# Reshaping a minibinder for a Streptomyces SCP domain

The target is an SCP domain-containing protein from Streptomyces.

Target sequence: MTSNDLLATAAQRHSADMASRDYFSHTSPDGTDPGDRITAAGYRWSTYGENIAKGQRTPADVMKSWMDSPGHRANILNCSFKEMGIGKQDSGGGPVWTQKFGAR

Starting binder, 77 residues: ELSREEFRSIFSSLEKEYRNPRPRRLFQAFLLLLESTRYYTHDTVIRYIRLFRKIVKEIEDDDDDDSGSGSSVPEED

A model of the two together, with the target as the first chain:
């Protein structure tokens, strides 16, 4: 699994949007879903996944929380995903993290 | 504050220990997340590696179970 700049761009946009519009969800207030966001960033995908987190201050805290959650853990361990991108946005409620996965 | 070379050296040593696909997948996810945050002290990185080793032991114990697969978009913690 390798990093991908288009996934990272989409991840950062989502973290920034959640922080700026004060929501925490895979689906934006506009109804845009994670697939729509990576498509808008120029990433052509056959499959995708997304994990989000809010409030954890370190990568260790975020990874522990995701790995303790079966759905988030399944995304991280899914070998069908070949690429990953990370976004992190500071906010008044703590950092907002977005982890995006994909395969072309 | 950890230099890029020190960071890379630590993770190169760890990578040699993990040959099974799922532990290597987890290692790659840990590495990419840590790289995105830039600045860590030696203590922060050591704590991160300890967490990684603990979780790897858990997933190796679960390797013979067939967990679900496919695309997923779960809610956050």
């Amino acid at each position: 699994m390798t990093s991908n700049d288009l996934l990272a761009t989409a991840a950062q946009r989502h973290s920034a949007d959640m922080a700026s519009r004060d929501y925490f969800s895979h689906t934006s207030p506009d109804g845009t879903d994670p697939g729509d966001r990576i498509t808008a960033a120029g990433y052509r995908w056959s499959t995708y996944g997304e994990n989000i987190a809010k409030g954890q201050r370190t990568p260790a805290d975020v990874m522990k929380s995701w790995m303790d959650s079966p759905g988030h853990r399944a995304n991280i361990l899914n070998c069908s995903f070949k690429e990953m991108g990370i976004g992190k946005q500071d906010s008044g409620g703590g950092p907002v993290w977005t982890q995006k996965f994909g395969a072309r | 504050e950890l230099s890029r070379e020190e960071f890379r050296s630590i993770f190169s040593s760890l990578e040699k220990e993990y040959r099974n696909p799922r532990p290597r997948r987890l290692f790659q996810a840990f590495l990419l997340l840590l790289e995105s945050t830039r600045y860590y002290t030696h203590d922060t990185v050591i704590r991160y590696i300890r967490l990684f080793r603990k979780i790897v032991k858990e997933i190796e114990d679960d390797d013979d179970d067939d967990s679900g697969s496919g695309s997923s978009v779960p809610e956050e913690d």

The binder sits with its second and third helices against a largely nonpolar surface formed by target Pro59, Met63, Met67, Leu77, Met84, Ile86 and Trp97. Its second helix also reaches the start of the target chain and the loop around target Cys79.

All structures and binding outcomes here are computed, not measured. Each mutant is built from, and compared with, the current lead, meaning the best design so far.

## 1. Does predicted binding rise after Arg25Glu + Glu76Met?

Result: No, it falls sharply, and the starting design stays the lead. No reliable bound arrangement emerges. Binder Arg25 lies against target Met1, Ile76, Leu77 and Cys79 and hydrogen-bonds to the backbone of target Asn78 and Phe81. Glutamate cannot donate such bonds, making it the likelier cause, since binder Glu76 has no stable contact to lose.

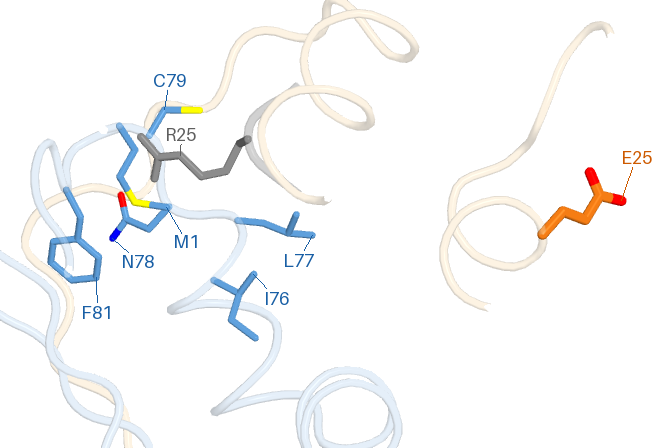
Arg25Glu, laid onto the earlier pose near target Leu77, Asn78 and Phe81, with the old side chain gray, the new one orange and target residues blue. Only one of the repeated predictions is pictured each time, with dashes for its possible hydrogen bonds; the text counts only contacts that most of the models share.

## 2. Would Leu32Ile + Asp77Gln be a step backward for this binder?

Result: No, the prediction is more like standing still, and neither swap is kept. Binder Ile32 meets target Thr2, Ser3 and Met84 just as leucine does, as might be expected of an equally large nonpolar side chain. Binder Gln77 only grazes target Phe24 and His72.

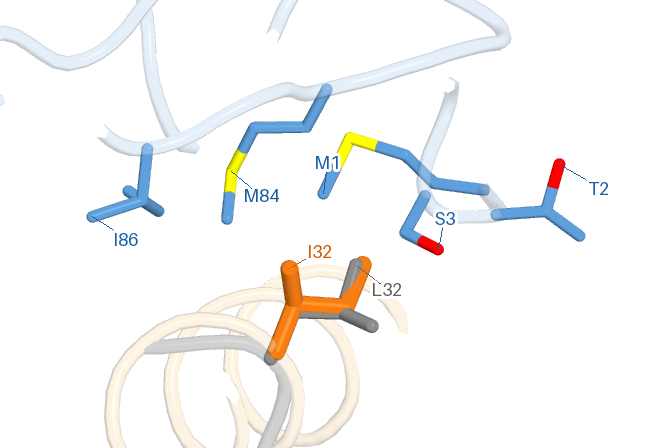
Leu32Ile beside target Thr2, Ser3 and Met84.

## 3. Does the Arg22Leu + Ser71Met mutant outperform the current lead?

Result: No, they are predicted to bind alike, so the lead stands. Binder Leu22 removes a positive charge near target Arg73 and rests on target Leu77. The binder shifts, bringing its Leu34 onto target Pro59, while its position 71 stays unengaged. These seemingly helpful changes yield no net gain.

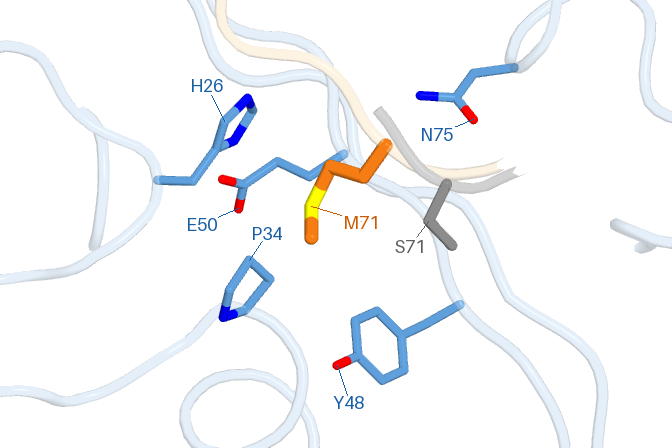
Ser71Met, with the old binder laid onto the new pose, near target His26, Tyr48 and Glu50.

## 4. Does predicted binding rise after Glu17Lys + Arg25Gln + Asp77Gln?

Result: Yes, it rises, and all three swaps carry forward. Binder Gln25 keeps the backbone hydrogen bonds to target Asn78 and Phe81 using a neutral amide, and trades packing on target Ile76 for Asn78. Binder Leu34 gains target Pro59 and binder Tyr48 gains target Met63, though binder Gln28 loses its hydrogen bond to target Met1. Binder Lys17 and Gln77 make no lasting contact, but no swap is tested alone.

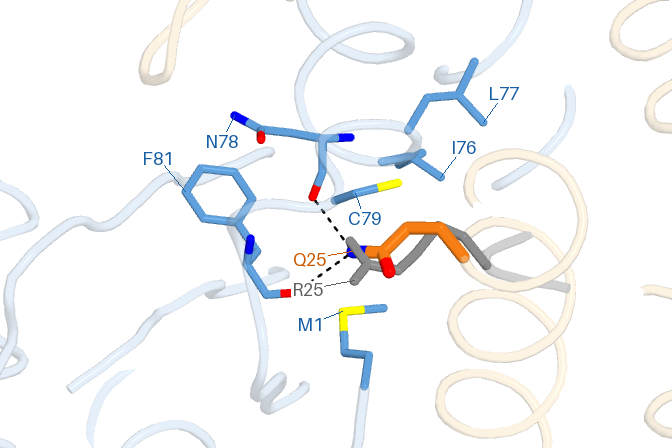
Arg25Gln among target Met1, Leu77, Asn78, Cys79 and Phe81.

## 5. Would Gln28Lys + Tyr48Val + Val56Ala + Glu75Ala be a step backward?

Result: No, it is a predicted step forward, and this mutant becomes the lead. Binder Val48 touches only target Ala60, whereas tyrosine also covers target Pro59 and Met63. Binder Thr44 and Leu51 take over those partners, so removing the bulky ring may let the third helix settle closer. Binder Lys28 stays on target Met1, Ala56 has no partner, and Ala75 only skims the target.

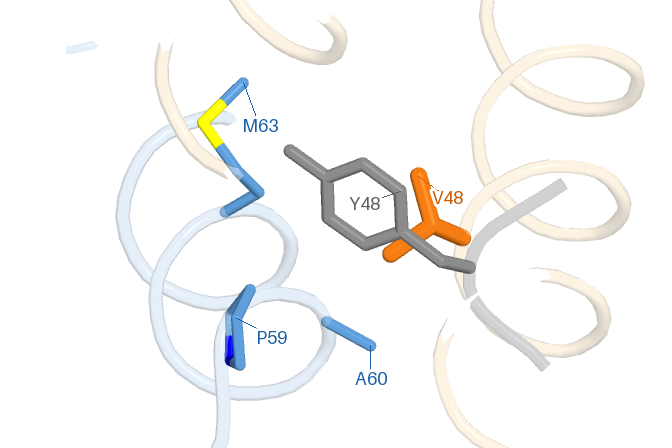
Tyr48Val facing target Pro59, Ala60 and Met63.

## 6. Does the Ala29Leu + Tyr39Leu + Leu51Phe + Gln77His mutant outperform the current lead?

Result: No, it is predicted to bind far worse, and is dropped. No dependable pose is found. Binder Ala29 sits just within reach of target Met63, Ile76 and Met84, and binder Leu51 already meets target Ala60, Met63 and Lys64, so enlarging either could cause crowding. The swaps also remove binder Tyr39, which hydrogen-bonds to target Lys88, and the lightly engaged binder Gln77.

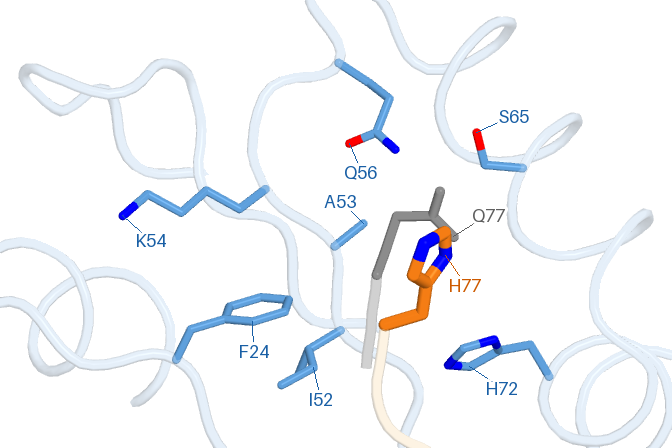
Gln77His near target Phe24, Ile52 and His72.

## 7. Does predicted binding rise after Gln25Arg + Lys28Gln + Ala75Glu + Glu76Ser?

Result: No, it falls steeply, and the lead is unchanged. Binder Arg25 adds a backbone hydrogen bond to target Ile76, and binder Gln28 regains one to target Met1. In the tail, Glu75 reaches target Pro34 while Ser76 disengages. However, binder Leu26, Thr44 and Leu51 lose target Leu77, Pro59 and Met63, respectively. The extra hydrogen bonds apparently cannot make up for that packing.

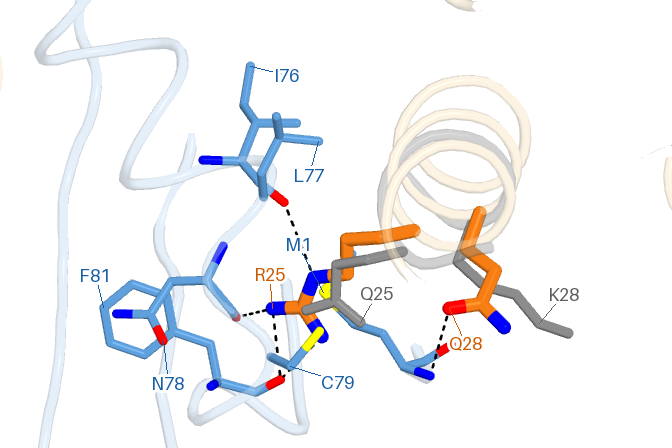
Gln25Arg + Lys28Gln beside target Met1, Ile76, Asn78 and Phe81.

## 8. Would Pro21Thr + Ala29Phe + Ile55Gln be a step backward?

Result: Yes, predicted binding worsens greatly, and the swaps are discarded. Again a larger residue at binder position 29 accompanies the loss of any trustworthy pose, suggesting little room there. Other causes remain possible: binder Gln55 replaces the nonpolar partner of target Met67, and binder Thr21 replaces a rigid proline near target Cys79.

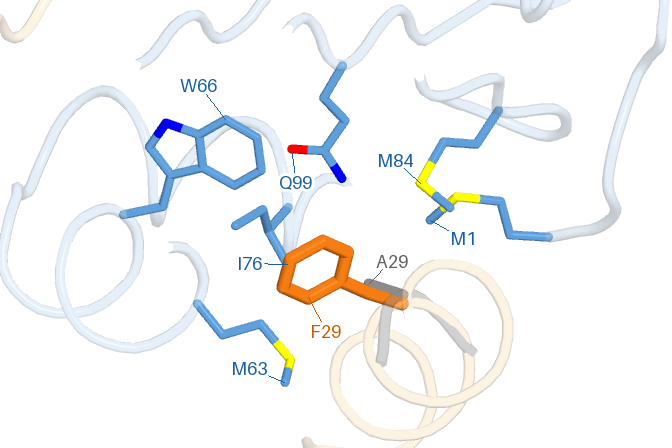
Ala29Phe among target Met63, Trp66, Ile76 and Met84.

## 9. Does the Arg22Phe + Leu32Val + Gly70Ser + Gln77Asn mutant outperform the current lead?

Result: No, it underperforms badly in the prediction and is set aside. Binder Phe22 gains packing on target Leu77 and Cys79, but the shorter binder Val32 no longer reaches target Met1. Binder Leu26, Leu33 and Thr44 also lose target Leu77, Trp97 and Pro59, respectively, suggesting a looser fit overall. Binder Ser70 and Asn77 have no stable partners.

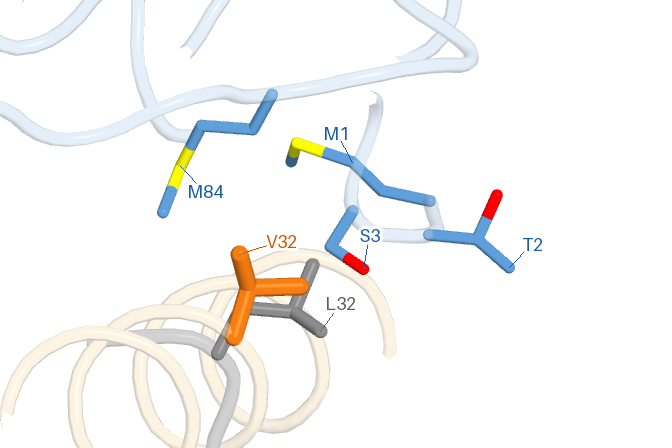
Leu32Val beside target Met1, Thr2, Ser3 and Met84.

## 10. Does predicted binding rise after Gln25Met + Leu26Val + Ala75Glu + Glu76Leu?

Result: No, it falls by a wide margin, so the lead holds. Binder Met25 lacks a side-chain donor, and the bonds to target Asn78 and Phe81 disappear. Binder Val26 keeps target Met67 and Leu77, while binder Glu75 and Leu76 find new partners, including target Phe24 and His72. The pose moves, costing binder Thr44, Leu51 and Ile59 some packing. The new tail contacts seem a poor exchange.

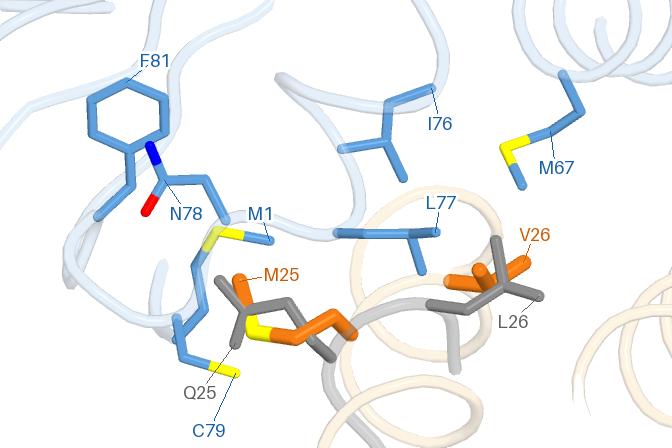
Gln25Met + Leu26Val near target Met67, Leu77, Asn78 and Phe81.

## 11. Would Pro21Gln + Leu33Ile + Glu58Ala + Ser72Thr be a step backward?

Result: Yes, predicted binding worsens, and nothing is kept. Binder Ile33 retains target Pro59, Met63, Ile86 and Trp97, and binder Gln21 leans on target Cys79. Binder Ala58 gives up a faint contact with target Arg73, and binder Thr72 stays free. Packing thins at binder Gln25, Leu26 and Thr44, perhaps because isoleucine's branch near the backbone changes how the helix sits.

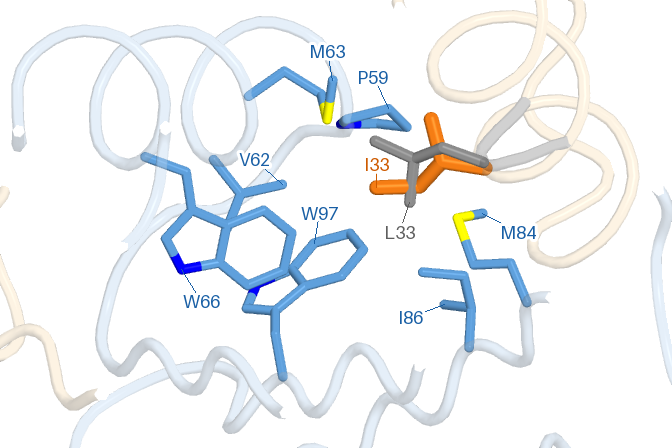
Leu33Ile among target Pro59, Met63, Ile86 and Trp97.

## 12. Does the Lys28Leu + Phe30Tyr + Gln77Ser mutant outperform the current lead?

Result: No, it is predicted to fall far short, and is not carried forward. Binder Leu28 and Tyr30 still meet target Met1 and Met63, respectively, and binder Ser77 sheds only glancing contacts. Elsewhere, binder Thr44 loses target Pro59 and binder Leu51 loses target Met63. Tyrosine's hydroxyl may suit this oily patch poorly, but the contacts do not fully explain so large a drop.

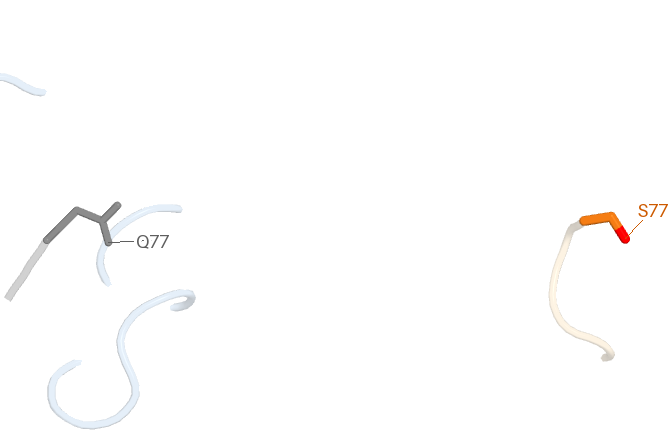
Gln77Ser, with the old binder laid onto the new pose and no target residue close enough to draw.

## 13. Does predicted binding rise after Leu32Ile + Tyr39Asp?

Result: Yes, it rises, and both swaps enter the new lead. Binder Ile32 keeps target Met1, Thr2, Ser3 and Met84. Binder Asp39 abandons tyrosine's packing on target Pro59 and hydrogen bond to target Lys88, and binder Leu26 loses target Leu77. The contacts do not explain the gain. Leu32Ile brought no evident benefit in mutant 2, which hints at Tyr39Asp, but the background differs.

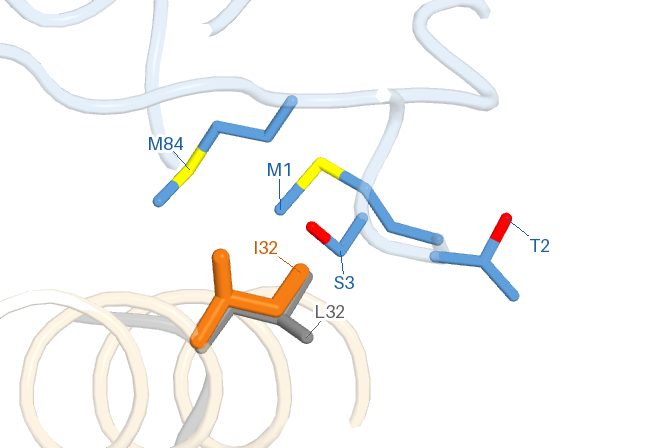
Leu32Ile against target Met1, Thr2, Ser3 and Met84.

## 14. Would Asp65Asn + Glu76Ser be a step backward?

Result: No, predicted binding stays about level, and the lead remains. Binder position 76 trades packing on target Tyr48 for a backbone hydrogen bond to target His26, and position 65 stays unengaged. Binder Arg22 comes near the like-charged target Arg73. The tail's exact partners appear to matter little here.

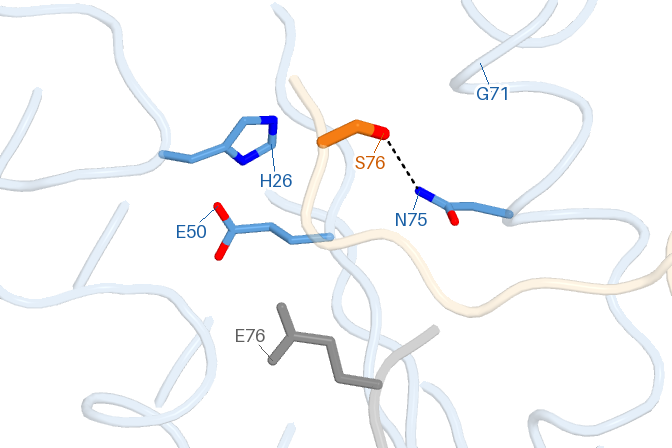
Glu76Ser, with the old binder laid onto the new pose, near target His26, Glu50 and Asn75.

## 15. Does the Ile32Ser + Ile59Val + Pro74Asp mutant outperform the current lead?

Result: No, its predicted binding is much poorer, so it is dropped. Binder Ser32 hydrogen-bonds to target Ser3 and still touches target Met84, but loses target Met1 and Thr2. The pose shifts, with binder Val59 still on target Leu77 and binder Asp74 reaching target His26. As with valine, a smaller residue at binder position 32 may leave the site underfilled.

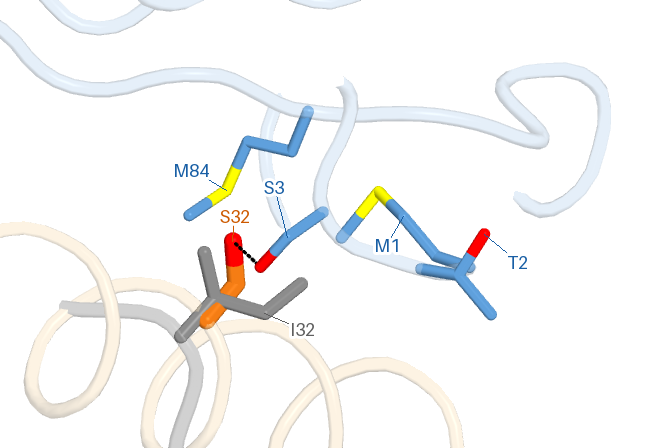
Ile32Ser beside target Met1, Thr2, Ser3 and Met84.

## 16. Does predicted binding rise after Leu51Pro + Ile55Leu?

Result: No, it falls, and the lead stays. Binder Pro51 loses target Ala60, Met63 and Lys64, and proline, lacking a backbone NH, probably disturbs the helix. Binder Leu55 keeps target Met67. In the altered pose, binder Pro21, Asp39 and Phe52 pick up contacts, while binder Gln25 and Thr44 lose some packing.

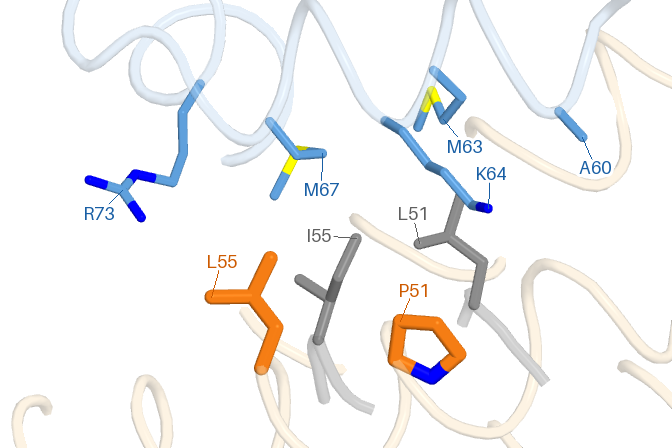
Leu51Pro + Ile55Leu facing target Ala60, Met63, Lys64 and Met67.

## 17. Would Leu26Gln + Ser36Glu + Leu51Ala + Glu76Arg be a step backward?

Result: Yes, predicted binding worsens markedly, and the swaps are rejected. Binder Gln26 places a polar group against target Met67 and Ile76, while binder Ala51 and Arg76 lose their contacts and binder Thr44 leaves target Pro59. Gains include a hydrogen bond from binder Glu36 to the backbone of target Ile86 and a salt bridge between binder Arg47 and target Asp61. These seem unable to replace the nonpolar fit.

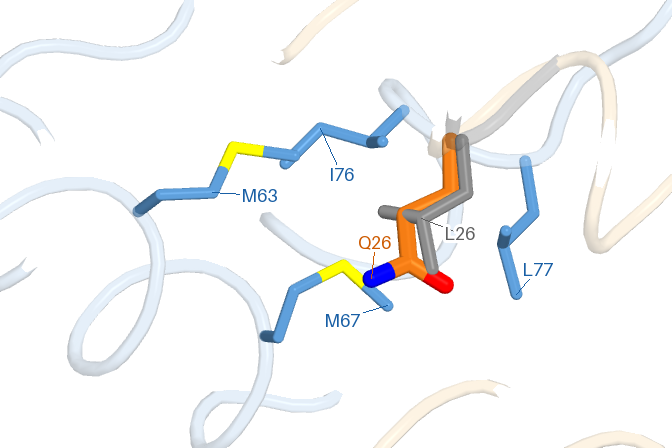
Leu26Gln near target Met63, Met67, Ile76 and Leu77.

## What does this target want from a binder?

Mutant 13 is the best design overall, with a confidently modelled interface and far better predicted binding than the start. It carries Glu17Lys + Arg25Gln + Gln28Lys + Leu32Ile + Tyr39Asp + Tyr48Val + Val56Ala + Glu75Ala + Asp77Gln.

Final sequence: ELSREEFRSIFSSLEKKYRNPRPRQLFKAFLILLESTRDYTHDTVIRVIRLFRKIAKEIEDDDDDDSGSGSSVPAEQ

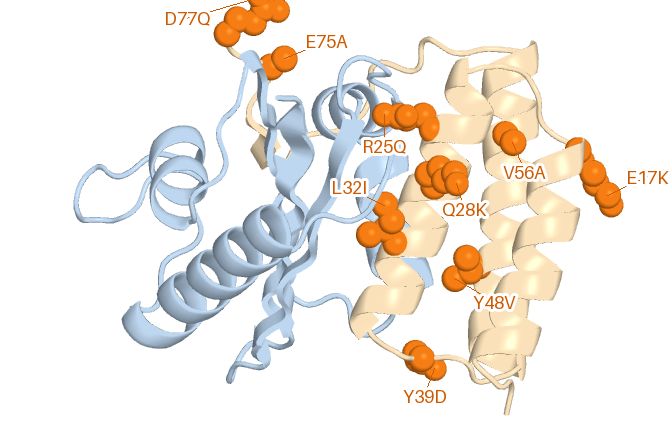
The whole final complex, with the target pale blue, the binder pale orange and side chains that differ from the start as orange spheres.

Because the swaps come in groups, single-position lessons are inferences. The predictions favor a hydrogen-bond donor, such as glutamine, at binder position 25 for the backbone of target Asn78 and Phe81. They favor a small alanine at binder position 29, leucine or isoleucine at 32 against target Met1 and Met84, and leucine at 33 against target Pro59, Met63, Ile86 and Trp97.

Along the target's Pro59 to Met67 stretch, they favor nonpolar binder residues: Leu26, Phe30, a compact Val48, Leu51 and Ile55. Binder Thr44 resting on target Pro59 is a useful sign, since every mutant that loses this contact is predicted to bind worse.

The predictions argue against bulk at binder position 29, shrinking 32 or 51, proline in the third helix, and trading nonpolar packing for extra hydrogen bonds or tail contacts.